User: The target is the urease accessory protein UreE from Betaproteobacteria.

Target sequence: MQIATHLAPRHTEATEAVELSFDQREKSRLRATLLNGEAFGIQLRIGTMLSHGDKLALPDGRIVGVIAAQESLHEVRAASATALAKIAYHVGNRHVPLQIESDYLLMLPDHVLKAMVEGLGGTVSAVTRGFQPESGAYGHSHVHHSHDDEGHGGRIHDGLQPRTQDR

Starting minibinder: SDEAELEVQIQPGETREVQVADRRVRVRLYYLGQDEDGREEYYLVIQLPSGRARIVPVEVDPENFRVRARVSRSFLRRR

Modelled complex:
């Protein structure tokens, strides 16, 4: 099984793809399935989060493009941009992942947040979309170097084989 | 140039089979929200029979979901 251990530059052309939900993209370590049906491993530094458009490098030289899976979300709309901004401020105060667009917000479904948003004058509806929340506070890595050494347990037989340039 | 064009009518989440430059491919449309200018962002995933895939940003007519994309001929020739 191929195991991706680092990102390639985002502009690198991919020839493979993987769909990952937001929960999956938050994990540094998981087993996933390429769109071609091939199982592979993801084993990044702890605290690394994947976004739509990120590229993973496989040991065999293939580049895997990450696609945000379509998933159930709450869409928030409001009567004005100022009203929407106030809602985003209050949701952000709760450290909840939030996608911010010009005239709507997306968040994971949550009954308590829905009630708060409606109390602030927002309208909440269910939608199915790829979730791409703001990366602000999450853009700062929490990864400690010592935890990368422990990830070697997910490095199986493939991690021990030298890469061949003739392939 | 070294690119081939494709055009397909496809809704977000749908998969279609299309012929591009002598190659049969599967395509699926993804919607990802709005960009900084309020334009809708869409990606097309183009998959060869082998399962290899290319992800391309596309322009979509939102009235009829007519999607046009360019894809490299070198990718289309892969197994």
């Amino acid at each position: 099984m191929q195991i991706a251990t680092h990102l390639a530059p985002r502009h690198t052309e991919a020839t493979e793809a993987v769909e990952l939900s937001f929960d999956q993209r938050e994990k540094s370590r998981l087993r996933a399935t390429l769109l071609n049906g091939e199982a592979f491993g993801i084993q990044l530094r702890i605290g690394t989060m994947l976004s739509h458009g990120d590229k993973l490098a496989l040991p065999d030289g293939r580049i895997v493009g990450v696609i945000a899976a379509q998933e159930s979300l709450h869409e928030v709309r409001a009567a004005s941009a100022t009203a929407l901004a106030k809602i985003a401020y209050h949701v952000g105060n709760r450290h909840v992942p939030l996608q911010i667009e010009s005239d709507y917000l997306l968040m994971l479904p949550d009954h308590v947040l829905k009630a708060m948003v409606e109390g602030l004058g927002g309208t909440v509806s269910a939608v199915t979309r790829g979730f791409q929340p703001e990366s602000g506070a999450y853009g700062h890595s929490h990864v400690h170097h010592s935890h990368d050494d422990e990830g070697h347990g997910g490095r199986i037989h493939d991690g021990l084989q030298p890469r061949t340039q003739d392939r | 140039s070294d690119e081939a064009e494709l055009e397909v009518q496809i809704q977000p989440g749908e998969t279609r089979e299309v012929q591009v430059a002598d190659r049969r491919v599967r395509v699926r449309l993804y919607y990802l929200g709005q960009d900084e200018d309020g334009r809708e962002e869409y990606y097309l995933v183009i998959q060869l029979p082998s399962g290899r895939a290319r992800i391309v940003p596309v322009e979509v007519d939102p009235e009829n979901f007519r999607v046009r994309a360019r894809v490299s001929r070198s990718f289309l020739r892969r197994r």

All structures and binding outcomes here are predictions, untested by experiment. What does Y31Q do to the binder?

Advisor: It makes a much better predicted binder. Like the tyrosine it replaces on strand 3, Gln31 rests against target Arg129, but its backbone also hydrogen-bonds to target Gln70 and the backbone of Gly130. Binder Tyr30 and Leu32 gain contacts too, suggesting that the slimmer side chain lets the strand settle closer. This candidate becomes the template.

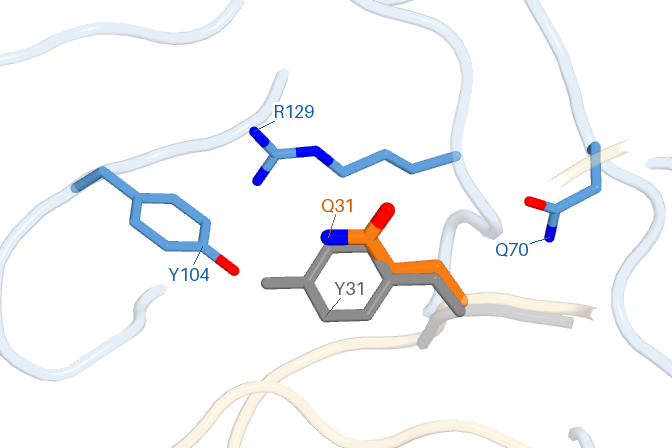
Y31Q is shown with the old side chain gray, the new one orange, and target Gln70, Tyr104 and Arg129 blue. Only one of the repeated predictions is pictured each time, with dashes for its possible hydrogen bonds; only those that persist from model to model count as bonds in the text.

User: What about L32M, next door?

Advisor: Predicted binding is about the same, so the template stays. Methionine keeps leucine's contacts with target His52, Ala68 and Gly130 but misses Phe131. A flexible hydrophobic side chain of similar size seems an adequate substitute.

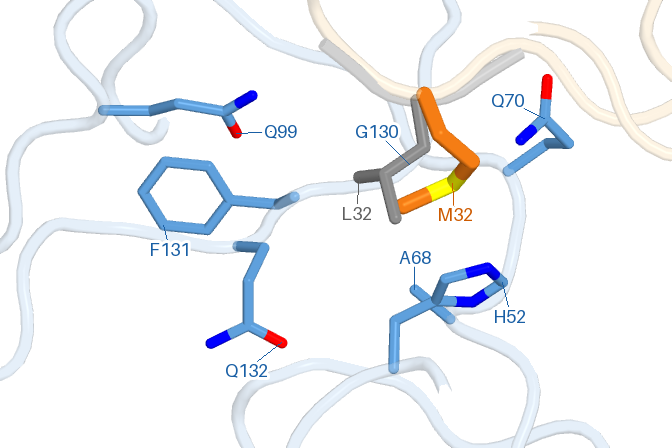
L32M appears among target His52, Ala68, Gln70, Gln99, Gly130, Phe131 and Gln132.

User: How does E40V fare?

Advisor: This candidate is predicted to bind far more weakly. Binder Glu40, on strand 4, forms a salt bridge with target Arg129 and lies against Tyr104, hydrogen-bonding to it. Short, nonpolar valine can form neither bond and makes no lasting target contact, which probably explains the drop.

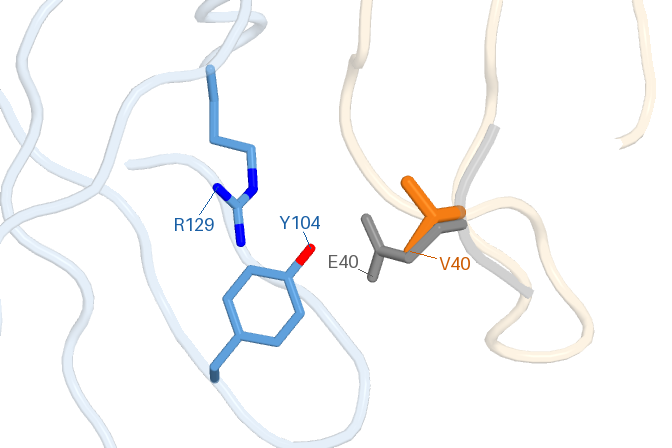
E40V is drawn with target Tyr104 and Arg129.

User: And G38E+E40D?

Advisor: The pair is predicted to bind worse. On strand 4, Glu38 makes fuller contact with target Ser102 than glycine does, but Asp40 only grazes target Tyr104 and loses the salt bridge to Arg129. Aspartate may have the charge without the reach, although the two mutations' effects cannot be separated.

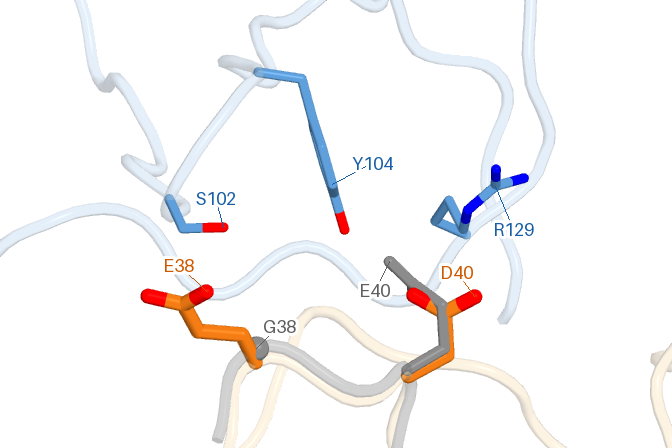
G38E+E40D is shown beside target Ser102, Tyr104 and Arg129.

User: What happens with Q34N?

Advisor: It is predicted to destabilize the complex greatly. Binder Gln34, on strand 3, hydrogen-bonds to Ser102 and Asp103 in a target loop. Asparagine still touches target Glu101 and Tyr104, and gains hydrogen bonding to the latter, but gives up Ser102 and Asp103. Being a methylene shorter, it apparently cannot put its amide in the same place.

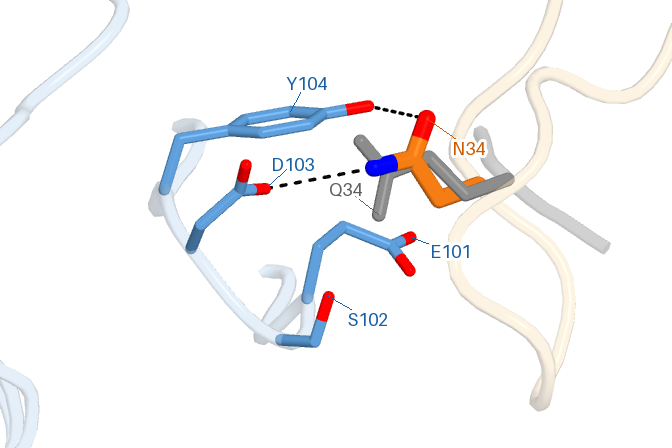
Q34N appears with target Glu101, Ser102, Asp103 and Tyr104.

User: How about Y30V?

Advisor: The result is a poorer predicted binder. Tyr30, on binder strand 3, hydrogen-bonds to target Glu19 and lies across Glu19, Ile67 and Gln70. Valine has no hydroxyl and merely brushes target Ile67, Ala68 and Gln70, so it is probably too small to cover this partly polar patch.

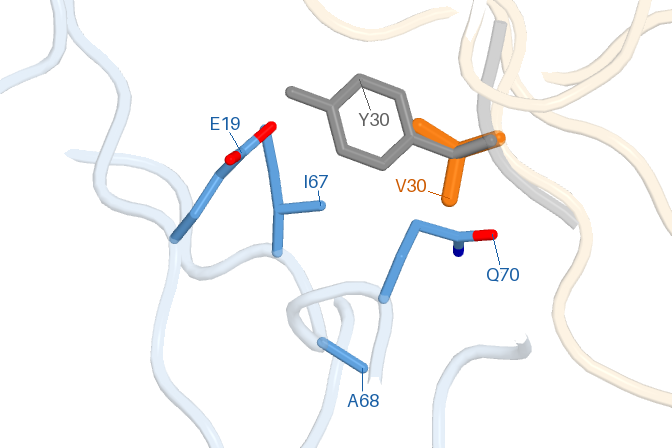
Y30V is pictured with target Glu19, Ile67, Ala68 and Gln70.

User: What does A53G do?

Advisor: It leaves predicted binding essentially unchanged and is not kept. The backbone of Ala53, on binder strand 5, hydrogen-bonds to the backbones of target Thr15 and Glu16, whereas glycine only skims them. Binder Arg52 and Arg78 pick up contacts with Glu16 and Thr15 respectively, which may compensate.

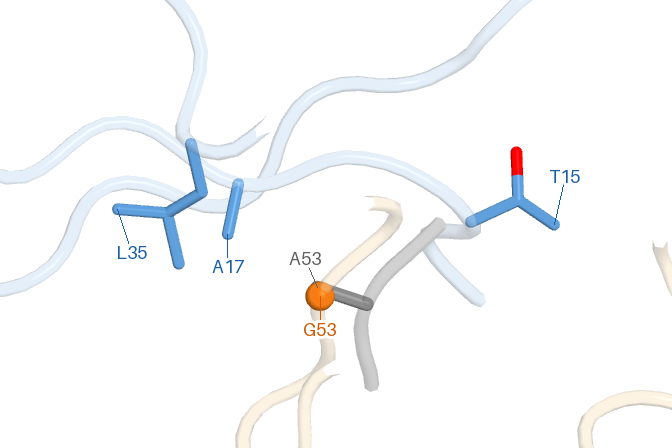
A53G is shown near target Thr15, Ala17 and Leu35.

User: And E40A+Q47D?

Advisor: This candidate is predicted to bind much worse. Ala40 loses glutamate's hold on target Tyr104 and Arg129. Farther along strand 4, Asp47 hardly reaches target Leu35, whose backbone accepts a hydrogen bond from Gln47. Binder Gln31 also loses its backbone bonds to the target. Given E40V, losing Glu40 is a likely contributor, but the share of Q47D is unknown.

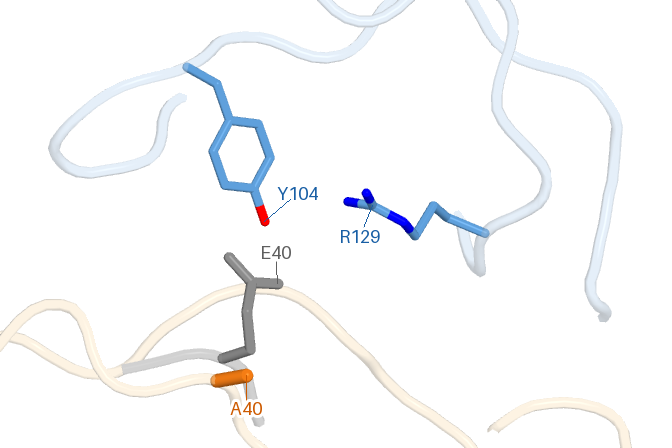
E40A is drawn beside target Tyr104 and Arg129.

User: What comes of L32P+G33D?

Advisor: It is a far poorer predicted binder. In the template, Leu32 nestles against target His52, Ala68, Gly130 and Phe131, while binder Gly33 lightly touches target Gln99, Glu101 and Tyr104. The candidate cannot be placed reliably on the target, so its contacts are unknown. Proline could distort strand 3, and aspartate could crowd the site or repel Glu101, but both are conjectures.

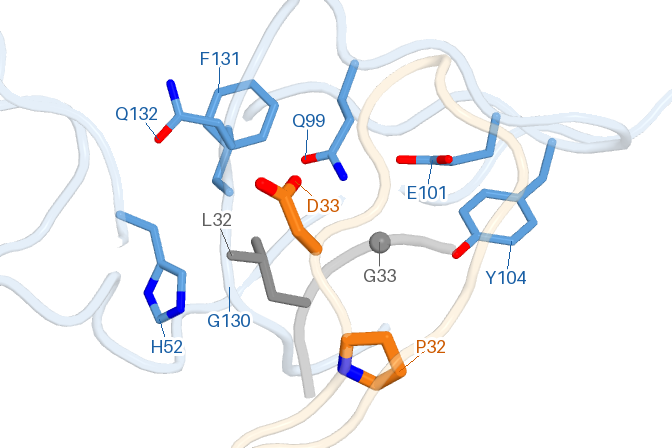
L32P+G33D is laid onto the template's pose, with target His52, Gln99, Glu101, Tyr104, Gly130, Phe131 and Gln132.

User: How does G38S+Q47I compare?

Advisor: It is predicted to bind about as well as the template, which stays. Ser38 turns glycine's faint contact with target Ser102 into a hydrogen bond. Ile47 still leans on target Leu35 but loses glutamine's bond to its backbone. Gain and loss may cancel, or both may matter little.

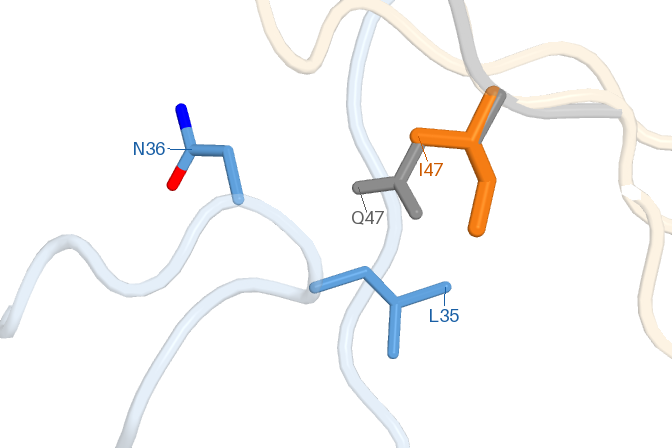
Q47I appears with target Leu35 and Asn36.

User: What about Q34A?

Advisor: Much weaker binding is predicted. Ala34 keeps the backbone hydrogen bond to target Glu101 but loses the bonds to Ser102 and Asp103 and the contact with Tyr104. Together with Q34N, this suggests that the loop needs both glutamine's amide and its length.

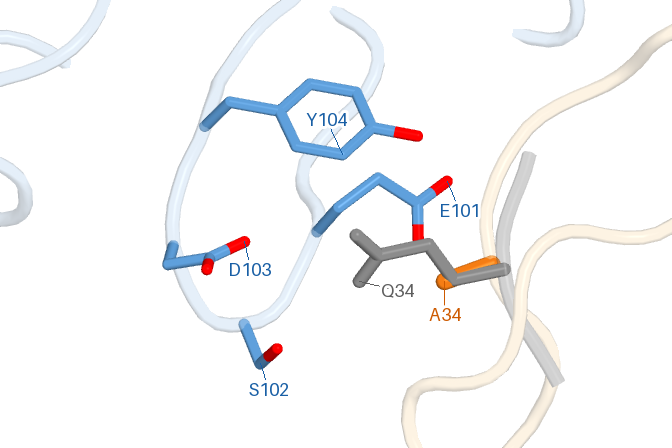
Q34A is shown with target Glu101, Ser102, Asp103 and Tyr104.

User: And Y30P?

Advisor: This mutation is predicted to destabilize the complex severely. Pro30 touches target Gln70 but lacks tyrosine's contacts with Glu19 and Ile67. The binder shifts, and its Leu32 gains a backbone hydrogen bond to target Gln99 while leaving Ala68 and Phe131. Proline's constrained backbone suits strands poorly, perhaps explaining why it costs more than valine.

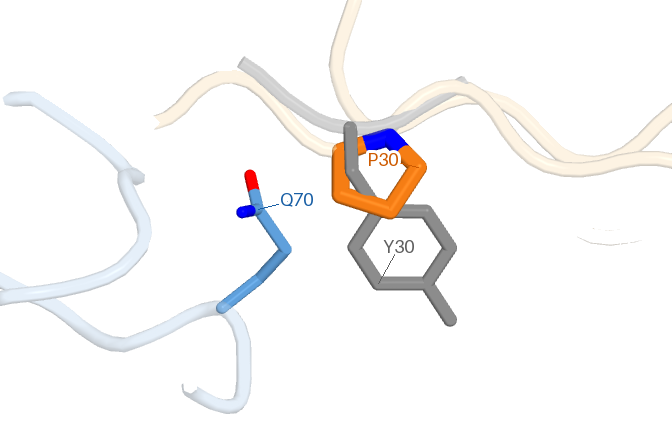
Y30P is drawn with target Gln70, the old binder laid onto the new pose.

User: What is the effect of E41R+V45A?

Advisor: This candidate is predicted to bind much more tightly and becomes the template. Both mutations lie on strand 4, and their own contacts do not explain the gain. Neither Glu41 nor Arg41 consistently touches the target, and Ala45 trades valine's packing against target Ile67 for glancing contact with Leu35 and Ile67. Elsewhere, binder Leu32, Ala53 and Ile55 gain contacts with target Gln132, Glu16 and Ala17 respectively. Alanine might let the sheet sit closer, or the charge reversal might suit this acidic surface, but neither mutation is tested alone.

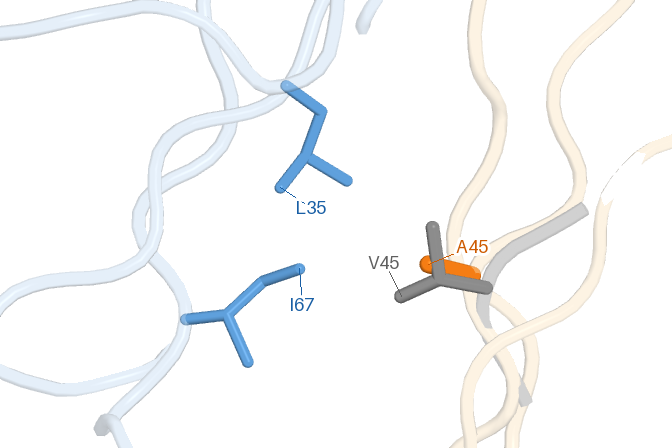
V45A is pictured with target Leu35 and Ile67.

User: How does L32F do on that template?

Advisor: It is predicted to bind worse, so leucine stays. Both side chains meet target His52, Ala68, Gly130, Phe131 and Gln132, so the contacts offer no explanation. Since methionine is tolerated on the earlier template, the bulkier, rigid ring may simply fit less comfortably.

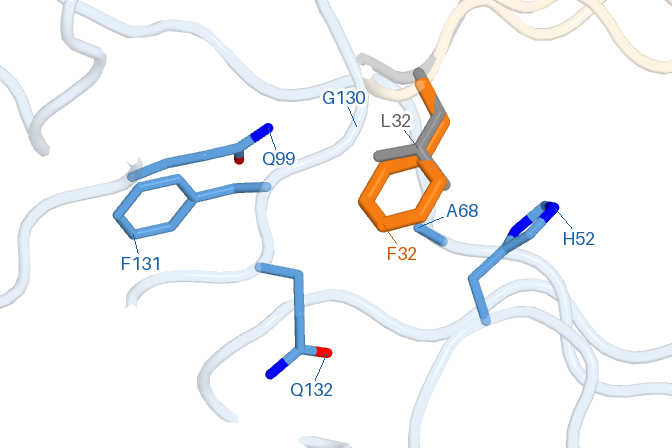
L32F appears among target His52, Ala68, Gln99, Gly130, Phe131 and Gln132.

User: And I46V+F65W?

Advisor: Predicted binding holds level, and the template stands. Binder positions 46 and 65, on strands 4 and 7, have no persistent target contact before or after. Binder Arg54 gains a hydrogen bond to the backbone of target Ala14, while binder Ala53 loses its packing against target Glu16, possibly an even trade.

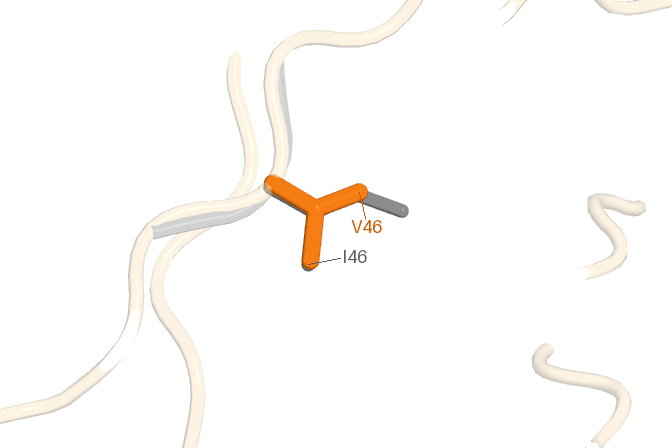
I46V is shown with no target residue close enough to draw.

User: Which design is best overall, and what does this target want?

Advisor: The best carries Y31Q+E41R+V45A and is predicted to bind far better than the start, with a confidently modelled interface.

Final sequence: SDEAELEVQIQPGETREVQVADRRVRVRLYQLGQDEDGRERYYLAIQLPSGRARIVPVEVDPENFRVRARVSRSFLRRR

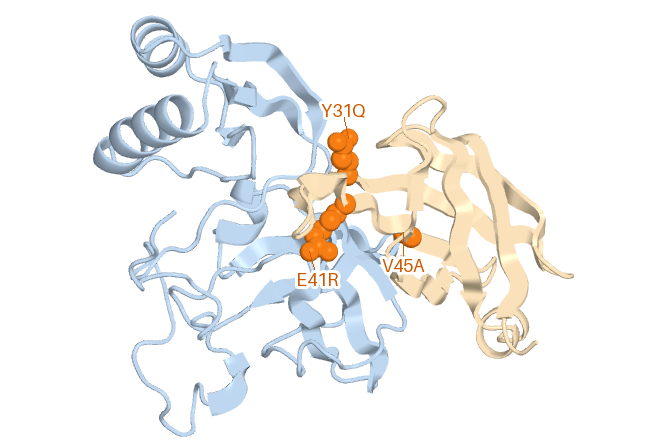
The whole final complex shows the target pale blue, the binder pale orange, and the side chains of Y31Q+E41R+V45A as orange spheres.

The predictions favor a binder whose strand 3 lies snugly against the target. That means tyrosine at 30 for target Glu19 and Ile67, glutamine over tyrosine at 31, leucine or methionine at 32 near target His52, and glutamine at 34 to reach target Ser102 and Asp103. On strand 4, they favor glutamate at 40 against target Tyr104, though its salt bridge to Arg129 is absent from the final model. Arg41 and Ala45 are supported only as a pair.

Other modelled contacts go untested by mutation. Binder Arg28 and Arg54 form salt bridges with target Glu19 and Glu13, binder Tyr43 meets target His52, and binder Ile55 covers target Ala17, Gly65 and Ile67.

Binder positions 38, 46, 47, 53 and 65 tolerate some change. The predictions disfavor shortening Gln34 or Glu40, replacing Tyr30 with valine or proline, putting phenylalanine at 32, and combining Pro32 with Asp33.